The target is RHTO0S09e04808g1_1, a protein from the yeast Rhodotorula toruloides. Its binding site is a set of surface loops, met here by a 78-residue minibinder.

Target sequence: MPFEVVSTSNAPSAVGPYSQAIKTDSLVFVSGCVPLVPETMKVVEGGIEEQTEQAFKNFQAVVEASGCKLTDVVKTTVFLQSLGDFAKVNAIYSRIFGEHKPARSCVEVAKLPLGVLFEIEGIAQLPK

Starting binder: GPDLESVIEAAFAYWLSLLGLPDETYDSLLAQGRARVVVLRQEYEPERDRLRVEVRATLYDEDGDIIDENNMNLPVPN

Predicted structure:
């Protein structure tokens, strides 16, 4: 089955050998979204709360460009520079997803690109 | 707002961090002849009132061999 490359200017441009997302017949695989401002390609100013919000904006933009809604997201993986930030991240995550509860992993990593504090990737199910 | 050069610099910073080279900079690599950027096309996006600029960016090691090469579609606010 062929796949489609997802590309939107509402999220940071791909800067490597990857796509913002790949869309198959039934699933969309969304690359890790970091808290870059799409218009500047710079990390948003602020700490974990501002970075989580921006990375989620980027993630939502890619999900929507794929023809999905956040309620179609079935799996997330959250990468944190520090699990000490988990409570703040979880509050924002819960507000954004509302009643929807995707499968989730959340882990602390040695290093994220540009020294960012938060990154999120995910898988969405195409509607219908 | 940011110009093309500033967006290229930021895109390079992200690219370099993904390559495990976070201490390198676009300006330094350009001065050393180890970075090259070629504008491939520019298109106006009417819905956003901005340019979208496609560039081909190339990184070289100290021996002149290509480390990596990417096409990047970069927004340039007006």

The site has a hydrophobic patch formed by target V15, V34, L36, P113 and L114, which the binder's first helix covers. Target S9, N10 and S13 offer hydrogen bonds, and the target loop from P38 to K42 mixes charged and nonpolar side chains.

All structures and effects on binding described here come from computation rather than experiment. Each round mutates the best design so far, the incumbent, and its mutations are carried forward only if the prediction improves.

## Round 1: A11L, A13D and P75L

In the binder's first helix, A11 grazes target V15 and M41, and A13 grazes target L114. P75, in strand 3, rests on target E39. If you make A11L, A13D and P75L together, predicted binding falls sharply. L11 packs against target V15, L75 shifts to target S9, and binder R50 loses its hydrogen bond to the S9 backbone. The larger side chains may displace the binder, but none is tested alone.

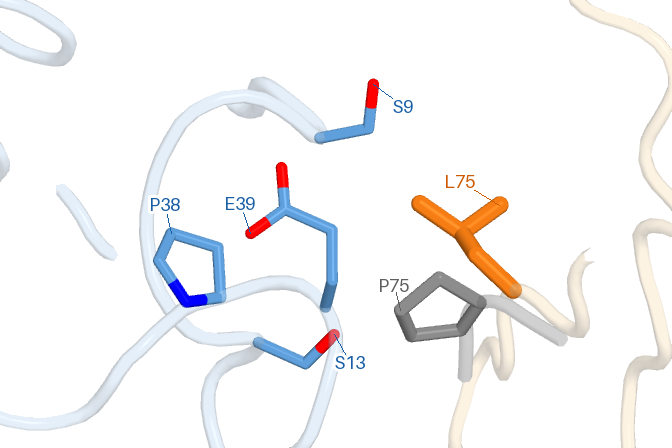
P75L beside target S9, S13, P38 and E39, with the old side chain gray, the new one orange and target residues blue. Each close-up shows one of several predicted models, with close polar atoms joined by dashes; the discussion ignores those that don't recur across predictions.

## Round 2: Y14L

Binder Y14, in the first helix, spans the hydrophobic patch. Under Y14L, predicted affinity holds steady. Leucine keeps target V15, L36 and L114 while giving up V34 and P113, which suggests that a smaller hydrophobic group covers enough of the patch.

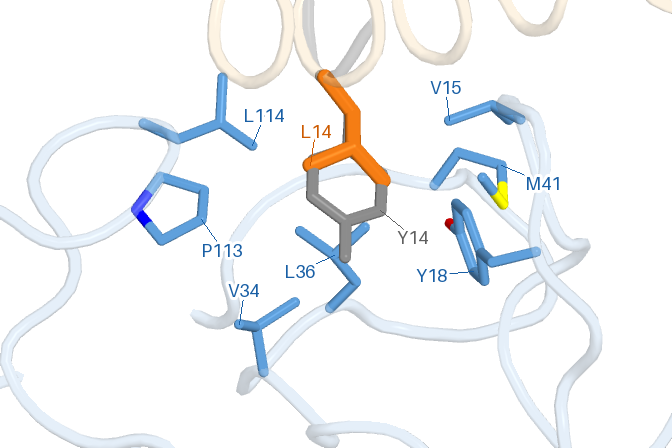
Y14L among target V15, V34, L36, P113 and L114.

## Round 3: P2S, W15Y and R48L

In the first helix, binder P2 has no lasting contact and W15 lies against target V15. Binder R48, in a loop, hydrogen-bonds to target N10. Swapped into the incumbent, P2S, W15Y and R48L leave computed binding about the same. Tyrosine still covers target V15, and the lost arginine bond appears dispensable in this combination.

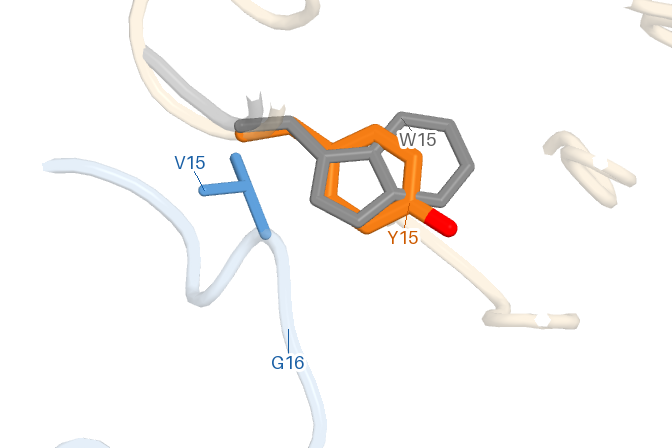
W15Y beside target V15 and G16.

## Round 4: P75V

Binder P75 rests on target E39. If you make P75V, predicted binding goes up, giving a new incumbent. Valine keeps that contact, while binder A11 gains packing with target M41, R50 a hydrogen bond to target N10, and N70 one to the target G16 backbone. Valine suits a strand better than proline does and may help the whole binder settle.

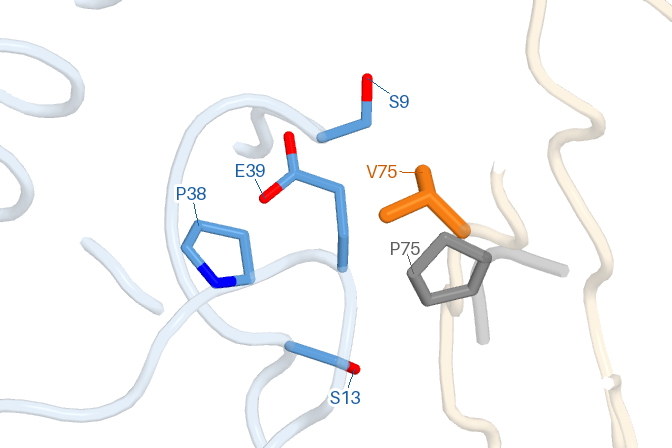
P75V near target P38 and E39.

## Round 5: V7T, R48T and N70T

Binder V7, in the first helix, skims target E39, T40 and M41. R48 hydrogen-bonds to target N10, and N70, in strand 3, to the target backbone at V15 and G16. Under V7T, R48T and N70T, predicted affinity rises, and all three are kept.

T7 hydrogen-bonds to the target E39 backbone and packs against T40 and M41. T48 loses contact, and T70 still engages target G16. Threonine's pairing of hydroxyl and methyl groups at position 7 plausibly helps, although this round does not isolate it.

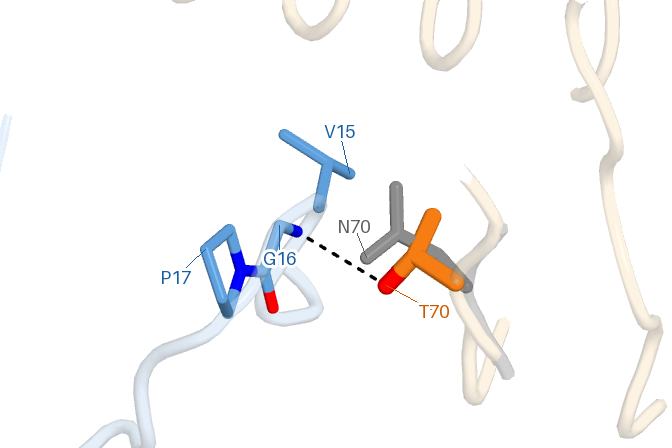
N70T beside target V15, G16 and P17.

## Round 6: R52I

Binder R52, in strand 2, leans on target S9. Introduced into the incumbent, R52I does little to modelled binding. Isoleucine only brushes the serine, so that packing probably contributes little.

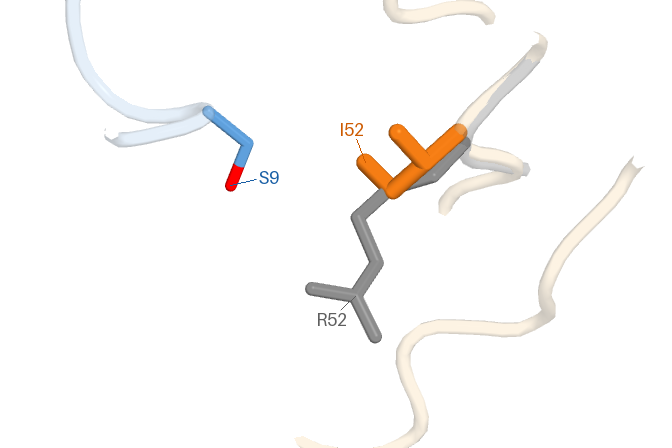
R52I beside target S9.

## Round 7: E45R

Binder E45, in strand 1, hydrogen-bonds to target S9. If you make E45R, predicted binding goes down. The new arginine finds no lasting partner, and binder R50 loses its bonds to target S9 and N10. Glutamate may both accept a bond from the serine and position R50, which a positive charge would repel.

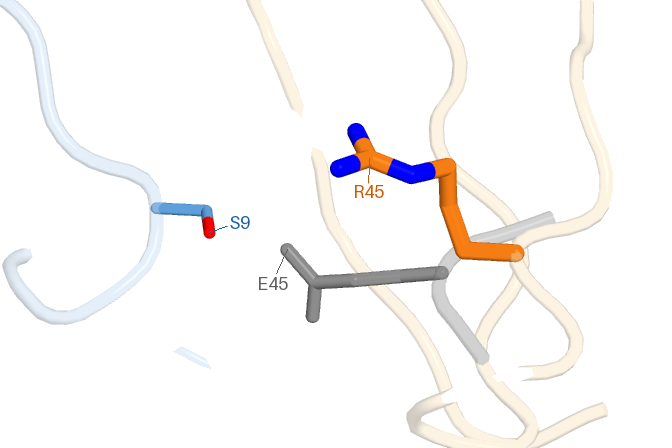
E45R near target S9.

## Round 8: T7K and T70G

Binder T7 holds the target loop from E39 to M41, and T70 bonds to and packs against target G16. Under T7K and T70G, computed affinity drops steeply. Lysine keeps the backbone bond to target E39 but loses T40, glycine makes no steady contact, and binder R50 releases target S9 and N10. Added length at position 7 or a more flexible strand could be responsible.

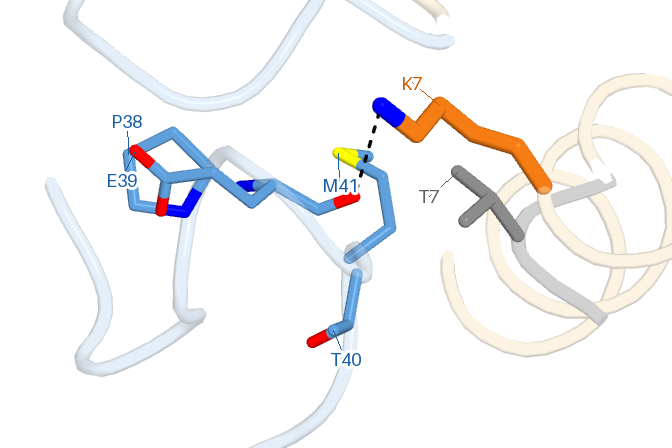
T7K beside target P38, E39, T40 and M41.

## Round 9: T7S, P22E and N71D

Binder T7 both bonds to and packs against the target's E39 loop. P22, in a binder loop, has no stable contact, and N71, in strand 3, grazes target A14. Placed in the incumbent, T7S, P22E and N71D hardly alter predicted binding. Serine keeps the backbone bond without the packing, and E22 forms a salt bridge with target K111. The hydroxyl may suffice, or gains and losses may cancel.

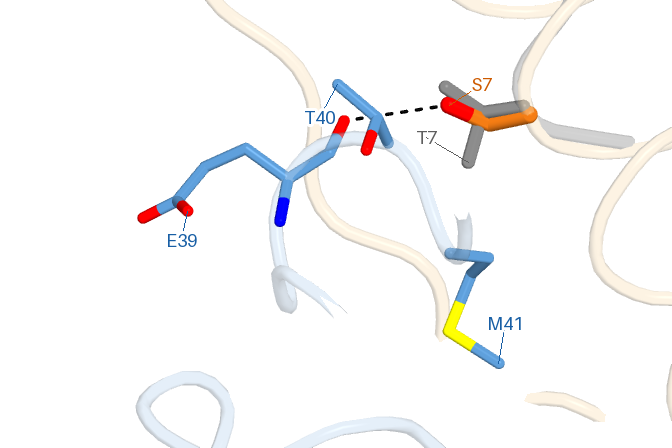
T7S beside target E39, T40 and M41.

## Round 10: A10G and Y60R

Binder A10, in the first helix, sits against target M41 and K42, while Y60, in strand 2, has no steady contact. If you make A10G and Y60R, predicted binding improves, and this becomes the incumbent.

G10 only skims the target and R60 remains unengaged. However, binder E9 gains a salt bridge with target K42, R50 packs against target E39, and V75 reaches target P38. Removing the methyl may let the helix approach more closely, though a contribution from Y60R cannot be excluded.

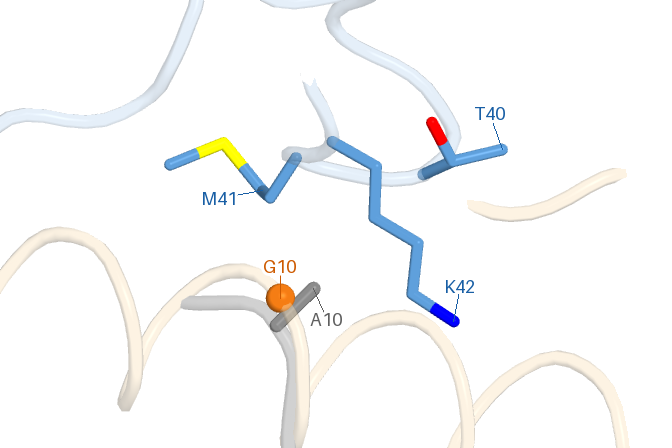
A10G facing target T40, M41 and K42.

## Round 11: A11F, A13G and R50H

Binder A11 touches target M41, and A13 grazes target L114. R50, in strand 2, hydrogen-bonds to target S9 and N10 and forms a salt bridge with target E39. Under A11F, A13G and R50H, predicted affinity falls sharply. F11 moves to target V15, and H50 loses contact altogether. Histidine probably lacks the reach and charge to link the loops, though the helix mutations may also cost something.

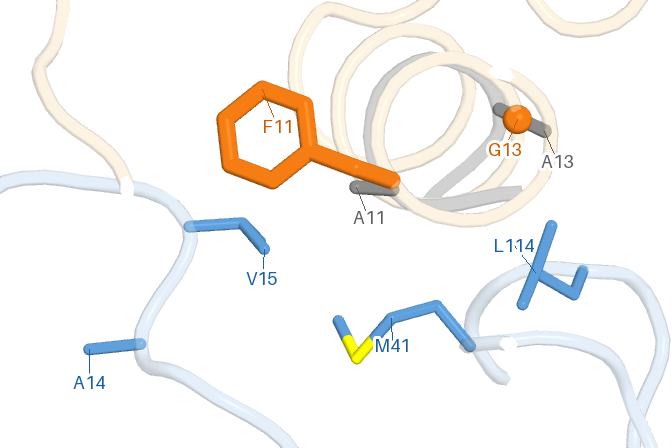
A11F and A13G near target A14, V15, M41 and L114.

## Round 12: T7K and E45K

Binder T7 bonds to the target E39 backbone, and E45 to target S9. Swapped into the incumbent, T7K and E45K severely impair modelled binding. K7 bonds to the target P38 backbone instead, K45 has no lasting contact, and binder R50 loses target S9 and N10. As in round 7, charge reversal seems to disrupt this network, and K7 may add to the damage.

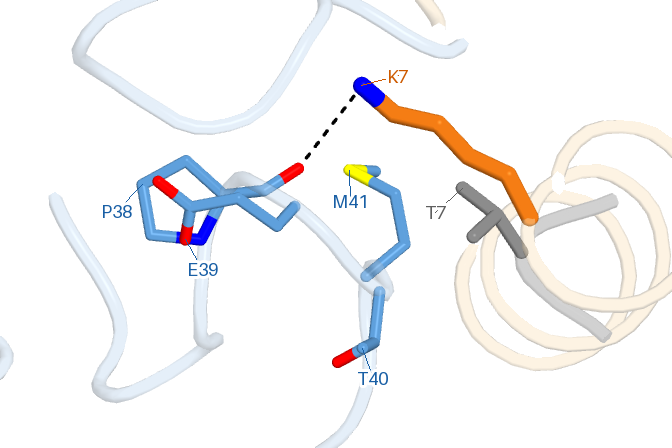
T7K alongside the target loop from P38 to M41.

## Round 13: N71I

Binder N71 lightly touches target A14. If you make N71I, predicted binding stays put. Isoleucine is just as peripheral, which likely explains why the change in polarity matters little.

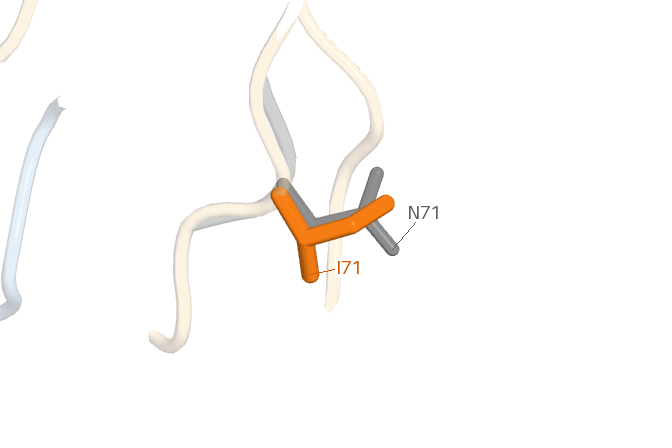
N71I, with no target residue near enough to draw.

## Round 14: E9L, R50Y and R52Q

Binder E9 pairs with target K42, R50 links target S9, N10 and E39, and R52 leans on target S9. Under E9L, R50Y and R52Q, computed affinity goes far down. L9 and Q52 lose contact, and Y50 merely brushes target E39. The loss of complementary charges and hydrogen bonds is a likely cause, but each mutation's share is unknown.

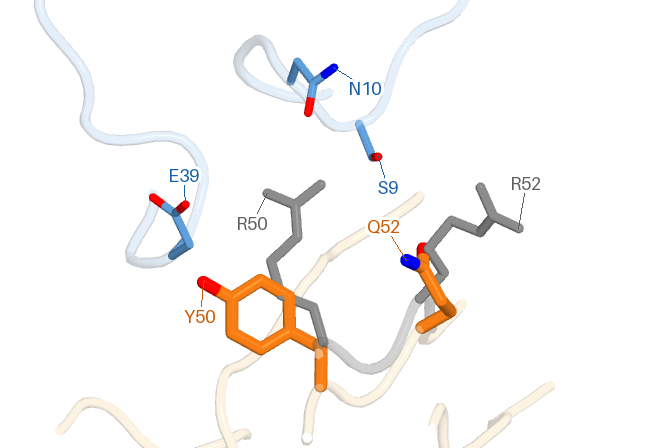
R50Y and R52Q near target S9, N10 and E39.

## Round 15: T7H

Binder T7 bonds to the target E39 backbone and fits against T40 and M41. On its own, T7H greatly weakens predicted binding. Histidine retains these contacts, so they do not explain the loss. Farther away, binder E45 and R50 lose their hydrogen bonds to the target's S9 loop, suggesting that the bulky ring shifts the binder.

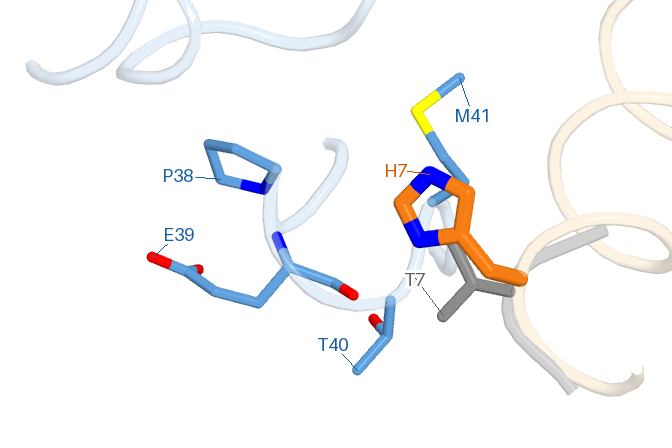
T7H beside target P38, E39, T40 and M41.

## Round 16: S6A, T7P and G10P

In the first helix, binder S6 hydrogen-bonds to target K42, T7 bonds to the target E39 backbone, and G10 skims the same loop. If you make S6A, T7P and G10P, predicted binding drops steeply. The prolines pack against the loop, but those hydrogen bonds vanish, as does binder E9's salt bridge. Proline lacks a backbone amide hydrogen and may also distort the helix.

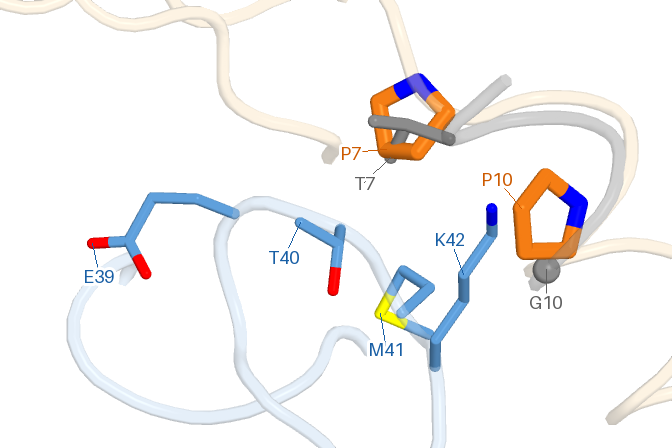
T7P and G10P facing target E39, T40, M41 and K42.

## Round 17: R50L and N73T

Binder R50 bridges target S9, N10 and E39, while N73, in strand 3, bonds through its backbone to target S13. Under R50L and N73T, modelled affinity falls sharply. T73 preserves the backbone bond, whereas L50 loses contact and binder E45 releases target S9. The missing arginine is therefore the likelier cause.

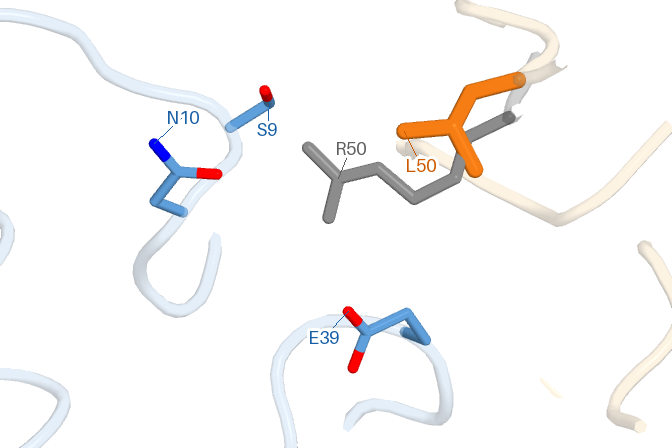
R50L near target S9, N10 and E39.

## Round 18: Y14W, E45Q and L74R

Binder Y14 covers the hydrophobic patch, E45 bonds to target S9, and L74, in strand 3, grazes target S13 and M41. Brought into the incumbent, Y14W, E45Q and L74R strongly impair predicted binding.

W14 adds a hydrogen bond to target Y18, and R74 bonds to target S13 and the backbone of P38 and E39. Yet Q45 loses target S9, and binder T7 loses its packing. The new contacts apparently fail to repay those they accompany the loss of.

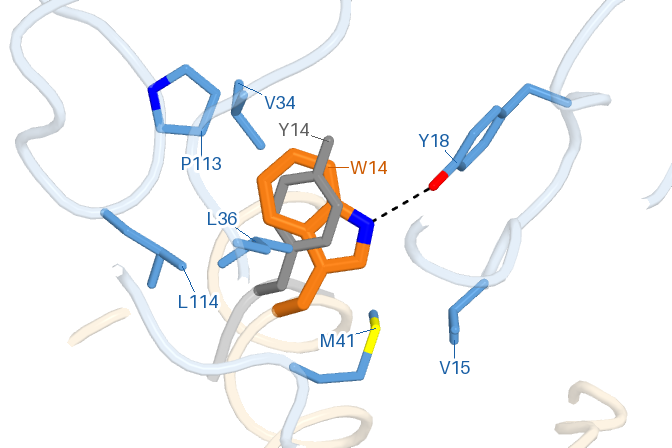
Y14W among target V15, Y18, V34, L36, M41, P113 and L114.

## Round 19: E45V, M72F and V76A

Binder E45 bonds to target S9. In strand 3, M72 lies against target V15 and V76 brushes target E39. If you make E45V, M72F and V76A, predicted binding goes down. F72 and A76 keep similar contacts, but V45 cannot make the side-chain bond, and binder R50 again loses target S9 and N10. This points to position 45 without isolating it.

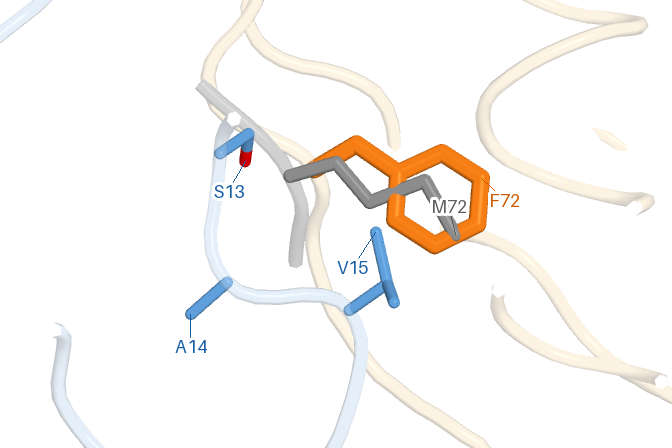
M72F beside target S13, A14 and V15.

## The final design

The best design is the incumbent from round 10, carrying V7T, A10G, R48T, Y60R, N70T and P75V. It is predicted to bind far better than the start, and its interface is modelled with confidence.

Final binder: GPDLESTIEGAFAYWLSLLGLPDETYDSLLAQGRARVVVLRQEYEPETDRLRVEVRATLRDEDGDIIDETNMNLVVPN

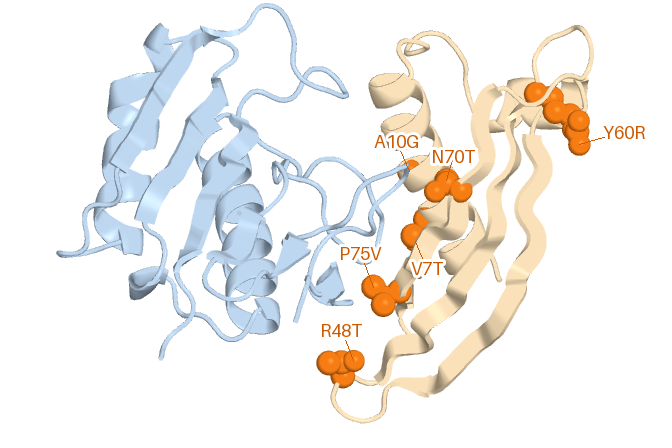
The final complex, with the target pale blue, the binder pale orange and side chains that differ from the start as orange spheres.

## What this target wants

The predictions favor hydrophobic cover for the target patch around V15 and L114, supplied by binder Y14, W15, L18 and M72, with leucine tolerated at 14. The polar contacts appear more exacting. Binder E45 and R50 hold target S9, N10 and E39, and every variant replacing either fares worse.

Against the target loop from P38 to K42, the favored binder has a small hydroxyl-bearing residue at 7, serine at 6, glutamate at 9 and valine at 75. Glycine at 10 and threonine at 70 also belong to improved designs, though neither is tested alone, while positions 52 and 71 tolerate isoleucine. The predictions argue against bulk at 7, prolines within the first helix and, less certainly, large side chains at 11. They also discourage adding contacts at the expense of the network formed by binder E45 and R50.